Engineer: The target is the cystatin domain of cysteine proteinase inhibitor 10 from Oryza sativa subsp. indica: GGRTEIRDVGSNKAVQSLGRFAVAEHNRRLRHGGSGGPADPVPVKLAFARVVEAQKQVVSGVAYYLKVAA

The starting design is a 93-residue minibinder: SPNLRHYYFKIFIFKSSEESFQKLESDADYDDVSEEELKEFLAAALKAAGINAEVIKVVASEIEEDGEEATLFAVQTKKGYFNILLPELGPSD

Predicted complex (target, then binder):
Amino acid sequence: GGRTEIRDVGSNKAVQSLGRFAVAEHNRRLRHGGSGGPADPVPVKLAFARVVEAQKQVVSGVAYYLKVAA
Amino acid sequence: SPNLRHYYFKIFIFKSSEESFQKLESDADYDDVSEEELKEFLAAALKAAGINAEVIKVVASEIEEDGEEATLFAVQTKKGYFNILLPELGPSD
């Protein structure tokens, strides 16, 4: 199926944890020098604030698409 | 806050196998994140995908997919083996 909107993301603790995890992994990559080179469009450490929007897509697994405020 | 920006991330969560798990070697550096904290993040990711299980063991491996770096988190649970894939940069376009 296609992408579906996840409602009420602000109070969805599981979705908020996904966003926090994604930001933590981004920051880890920066610290270890493995997060892209000069062409990396996000070369700065992020401070997670919240997930503001999310979509879910069920295929042979699950894909989450997160819009994160940071 | 007027100073917040929006960043776009993708996370893929899918079923794997014991065979695939056993072939992986950990090569991602998590020396400043406790194994317990990482397991909590991964359990939360599984829960978001409808899989309510504690993470028994995790292997974090750096991989390349179509020229882009990503981290593959392979997890063992009582409900089976799962992969959580997080591309390095999240959003494209």

How does it sit?

Analyst: Its first strand pairs, backbone to backbone, with the target strand from Val62 to Ala70. Its second helix and other strands cover the target helix around Phe21, Glu25 and Arg29. These structures and all binding changes are computational predictions, not observations.

Engineer: In the binder's first strand, Tyr7 rests on target Val42, Leu46 and Ala70, and Tyr8 on Lys67. Are Y7V and Y8R worth making?

Analyst: Not for binding; no change is expected. Val7 keeps the backbone hydrogen bond to target Val68, and Arg8 sits near the like-charged Lys67. Preserved strand pairing may explain the tolerance.

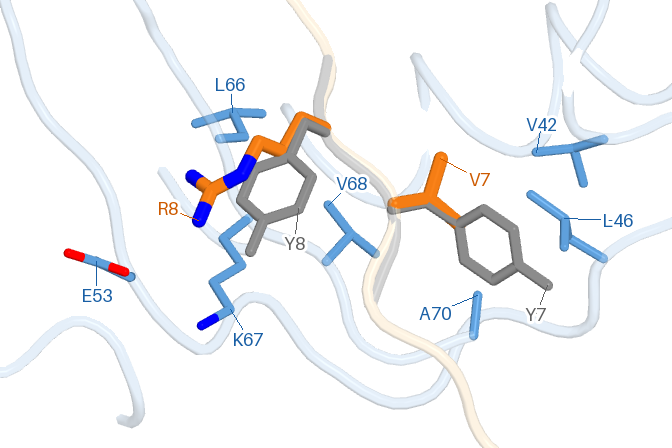
Y7V and Y8R near target Leu46 and Lys67, with old side chains gray, new ones orange and target residues blue. Each close-up shows one of several predicted models, with close polar atoms joined by dashes; the text follows the consensus of the predictions, so the two can differ.

Engineer: Binder His6 touches target Lys67 and Ala69, Lys10 touches Tyr65, and loop residue Tyr30 hydrogen-bonds to Glu25 and Arg28. Say whether H6Y, Y7N, K10R and Y30F raise binding.

Analyst: They don't; predicted binding is flat. Phe30, lacking the hydroxyl, loses both bonds, and Asn7 packs less. Tyr6 reaches target Val52 and binder Glu35 pairs with target Arg31, perhaps compensating.

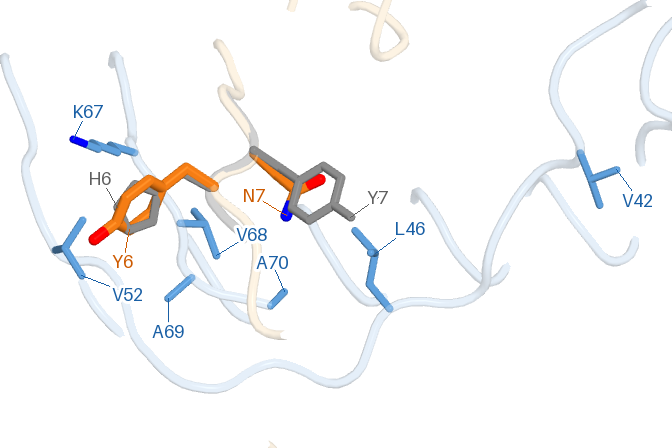
Y7N and H6Y beside target Leu46, Val52 and Lys67.

Engineer: Binder Leu4, just before the first strand, contacts target Ala49, Ala69 and Ala70. Does L4V help, or is it a liability?

Analyst: Neither; it's predicted to be neutral. The shorter valine reaches only Ala69, suggesting that the other contacts contribute little.

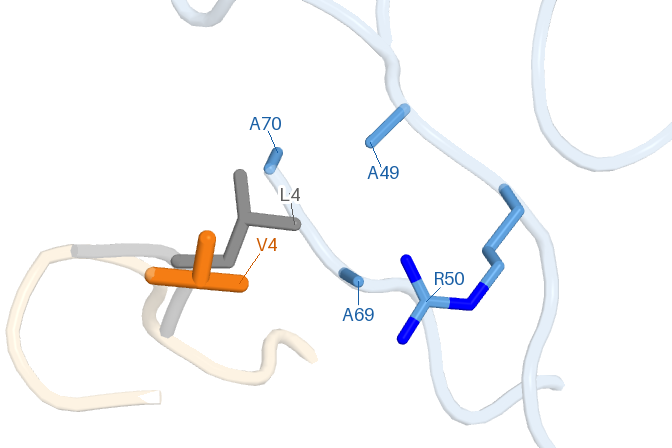
L4V near target Ala49, Ala69 and Ala70.

Engineer: Binder Phe9 lies against target Ala22, Val23 and Val68, Asp32 pairs with Arg31, and Phe41 covers Arg20 and Phe21. What is expected from Y7M, F9M, D32E and F41D?

Analyst: Diminished binding is predicted. Met7 and Met9 lose some of the rings' contacts, Glu32 makes no salt bridge, and Asp41 puts a charge against target Phe21. Any of these could contribute.

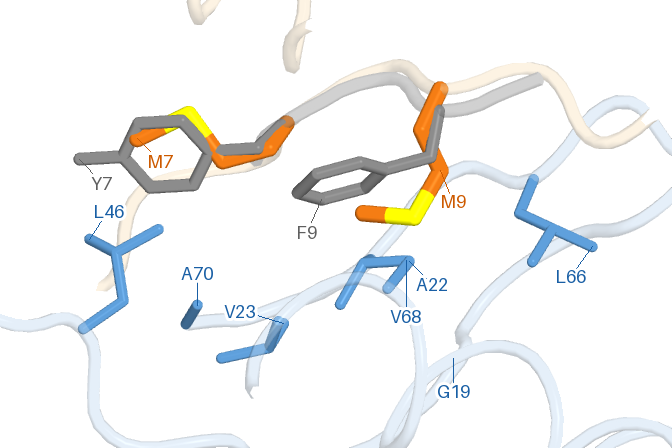
F9M and Y7M among target Ala22, Leu46 and Val68.

Engineer: Binder Glu62, on the second strand, forms salt bridges with target Arg28 and Arg29. Does binding survive E62Y, along with Y8H beside target Lys67?

Analyst: Yes, and it's predicted to improve. Tyr62 lies against both arginines and hydrogen-bonds to Arg28, while His8 stays on Lys67. Aromatic rings suit arginine's flat charged group, though either substitution could be responsible. This becomes the working design.

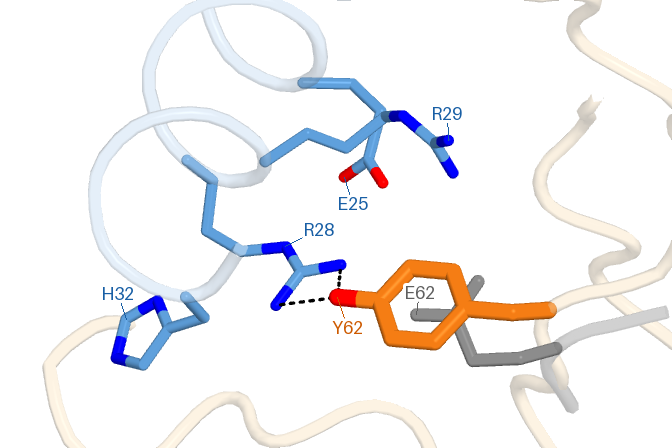
E62Y beside target Arg28 and Arg29.

Engineer: Binder Leu86, on the fourth strand, touches target Ala22 and Glu25. Is L86I worth it?

Analyst: Probably, yes; a gain in binding is predicted, and it carries forward. Ile86 has the same partners, so the contacts offer little explanation. Its beta-branched shape may suit the strand better.

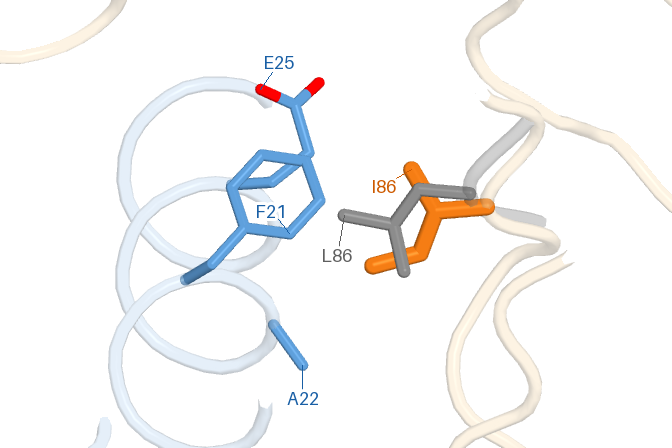
L86I against target Phe21, Ala22 and Glu25.

Engineer: Binder His6 now touches target Val52, Lys67 and Ala69, and Ile13 meets Tyr64. Do H6Y and I13M raise binding?

Analyst: They don't; they lower it in the model. Tyr6 keeps those partners and Met13 adds target Leu18. Trading a strand-favoring isoleucine for flexible methionine may cost something, but neither substitution is isolated.

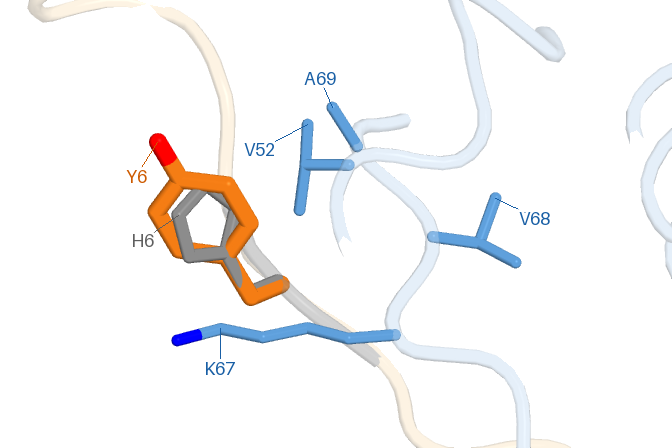
H6Y near target Val52, Lys67 and Ala69.

Engineer: Binder Ile11 sits on target Leu18 and Phe21. Is I11Y, with Y7L on the same strand, an improvement or a liability?

Analyst: A large predicted liability. Tyr11 adds contacts with target Ala22 and Leu66 and bonds to the helix backbone, while Leu7 loses Val42 and Ala70. The ring may be too bulky between the target's helix and strand, though Y7L could share the blame.

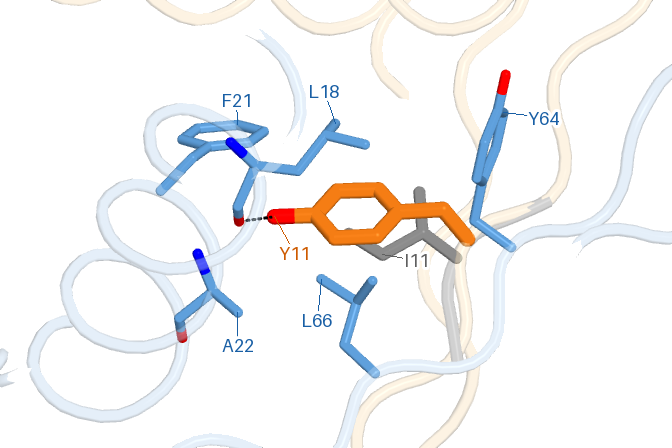
I11Y among target Leu18, Phe21, Ala22 and Leu66.

Engineer: Binder Phe41, on the second helix, covers target Arg20, Phe21 and Ala24. What should I expect from F41Y?

Analyst: Unchanged binding is predicted. Tyr41 loses Ala24 but keeps a ring on the other two, which seems sufficient.

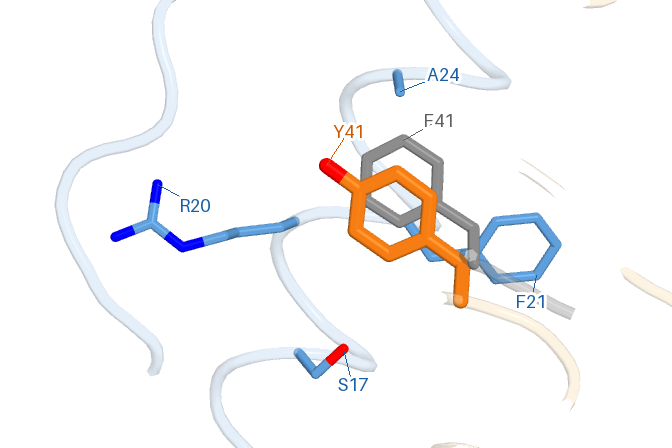
F41Y beside target Arg20, Phe21 and Ala24.

Engineer: Binder Glu69, on the third strand, forms a salt bridge with target Arg29. Does binding survive E69P intact?

Analyst: No, it's predicted to weaken. Pro69 only grazes Arg29. Proline removes both the charge and a backbone hydrogen-bond donor, and either might matter in this setting.

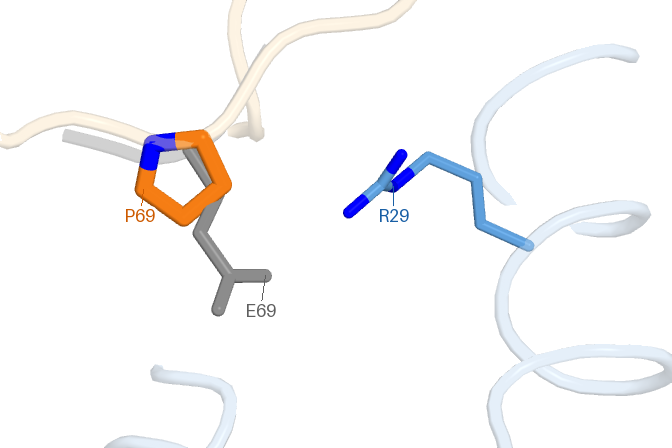
E69P near target Arg29.

Engineer: Binder Ala44, on the second helix, brushes target Ser17, while binder Glu68 has no lasting contact. Are F41Y, A44V, E68H and E69P worth combining?

Analyst: Not for binding; no change is expected. Val44 settles on target Ala14 and Ser17, while His68 and Pro69 hold no partner. The accompanying substitutions apparently offset the proline's cost.

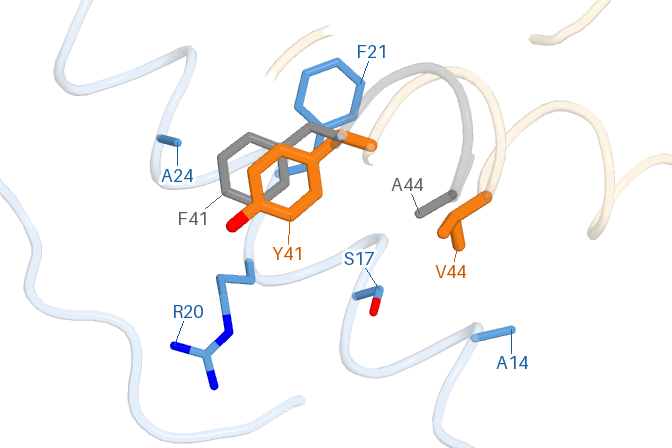
F41Y and A44V along target Ala14, Ser17 and Phe21.

Engineer: Say whether just A44V and E69P raise binding.

Analyst: They don't; computed binding is flat. Val44 lightly touches target Ala14 and Ser17, and Pro69 grazes Ser35. Since E69P alone fares worse, valine seems to compensate, though such faint contacts hardly explain how.

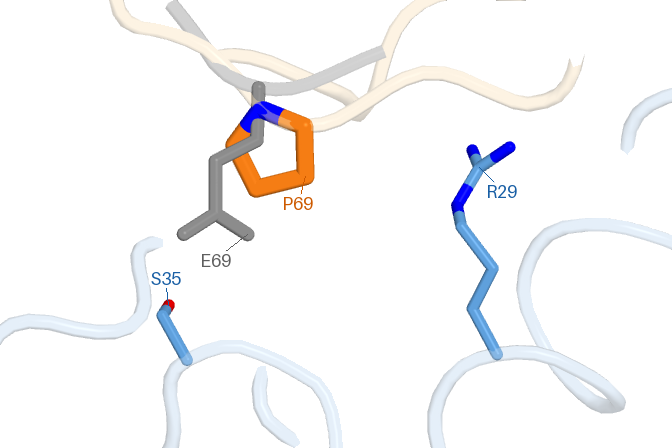
E69P near target Arg29 and Ser35.

Engineer: Binder Tyr7 still rests on target Val42, Leu46 and Ala70, and loop residue Glu88 lies against target Pro41 and the like-charged Asp40. Do Y7W and E88R help or hurt?

Analyst: Neither, by prediction. Trp7 keeps those partners and adds a hydrogen bond to the backbone of target Ala70. Arg88 removes the repulsion but trades its neighbors for target Ser35, so gains and losses may cancel.

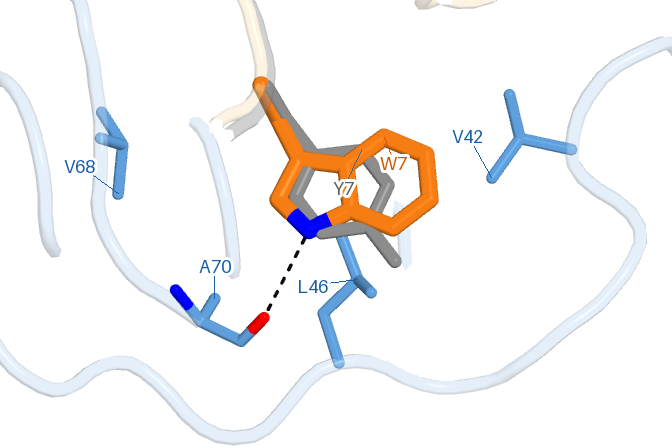
Y7W beside target Val42, Leu46 and Ala70.

Engineer: The binder's own Ala70, on the third strand, just reaches target Arg29, and His6 remains on target Val52, Lys67 and Ala69. What is expected from H6I and A70W?

Analyst: About the same predicted binding. Ile6 loses target Val52, and Trp70 still only skims Arg29, so its bulk apparently adds little. Binder Glu69 loses its salt bridge without a net penalty.

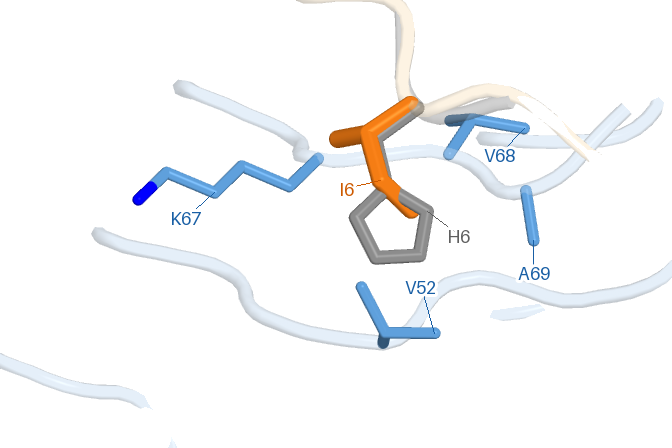
H6I near target Val52, Lys67 and Ala69.

Engineer: Does binding survive A70E intact, at that same binder position beside target Arg29?

Analyst: No, it weakens in the model. Glu70 hardly meets Arg29, and binder Glu69 loses its salt bridge there. Adjacent acids may interfere with each other, but that bridge also disappears in the neutral design with Trp70, so its loss is an incomplete explanation.

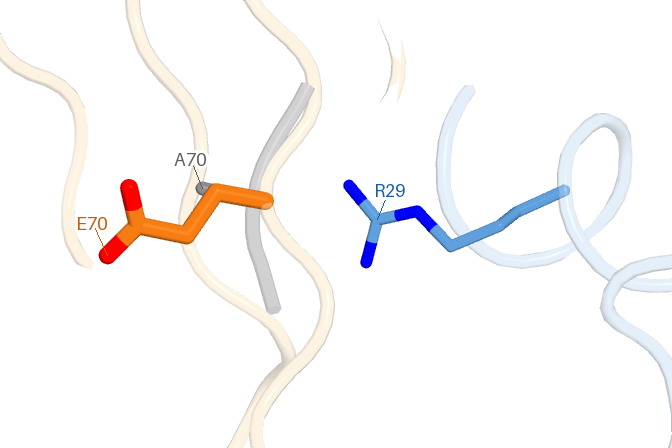
A70E near target Arg29.

Engineer: Binder Asp29, in a loop, and Glu64, on the second strand, have no lasting target partners in the working design. Are D29N and E64I worth making, together with F41Y over target Phe21 and E69P by target Arg29?

Analyst: Probably, yes; a slight gain is predicted, and all four join the working design. Tyr41 covers target Arg20 and Phe21, and binder Glu88 now touches target Arg29. Asn29, Ile64 and Pro69 hold no target partner, so the source of the gain is unclear.

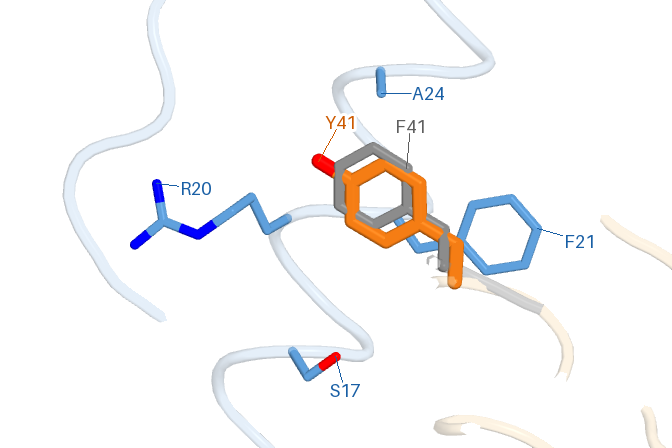
F41Y beside target Ser17, Arg20, Phe21 and Ala24.

Engineer: Binder Arg5 pairs through its backbone with target Ala70. Thr71, on the third strand, hydrogen-bonds to target Glu25 and Arg29. Say whether R5G and T71Q raise binding.

Analyst: They don't; predicted binding falls sharply. Gln71 still touches Glu25 but loses both hydrogen bonds, perhaps because it is too long. Gly5 keeps the backbone bond, though its flexibility may loosen the strand. Either could account for the drop.

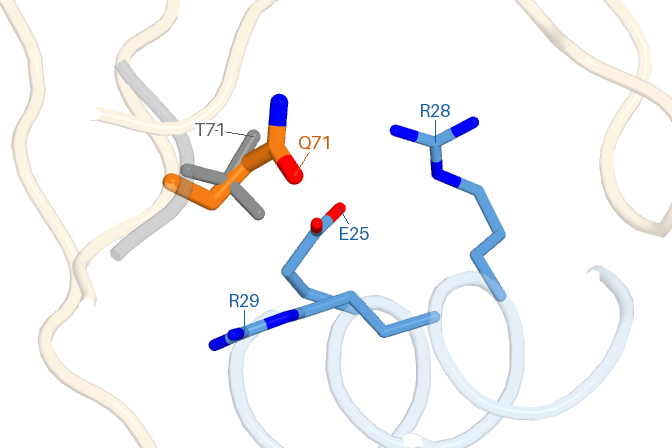
T71Q near target Glu25, Arg28 and Arg29.

Engineer: Which design is best overall?

Analyst: The one carrying Y8H, D29N, F41Y, E62Y, E64I, E69P and L86I. It is predicted to bind far better than the start, with a confidently modelled interface: SPNLRHYHFKIFIFKSSEESFQKLESDANYDDVSEEELKEYLAAALKAAGINAEVIKVVASYIIEDGEPATLFAVQTKKGYFNILIPELGPSD

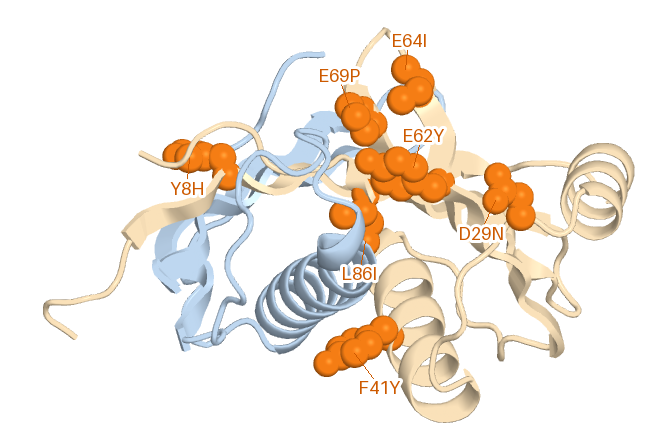
The final complex, with the target pale blue, the binder pale orange and the side chains that differ from the start as orange spheres.

Engineer: What does this target want from a binder?

Analyst: The predictions favor a strand, binder positions 5 to 13, paired with target Val62 to Ala70 and presenting hydrophobic side chains: a ring at 9 and isoleucines at 11 and 13. Position 7 is more tolerant. Over the target helix, they favor a ring at binder 41 on target Phe21, isoleucine at 86, and a short hydrogen-bonding threonine at 71 by target Glu25 and Arg29. Tyrosine at 62, against Arg29, is favored in company with histidine at 8.

They disfavor glutamate at binder 70, and proline at 69 on its own. The steepest predicted losses come with tyrosine at 11 alongside leucine at 7, and glycine at 5 alongside glutamine at 71. Methionine at 9 or 13 and aspartate at 41 are also suspect, though each appears only with other substitutions.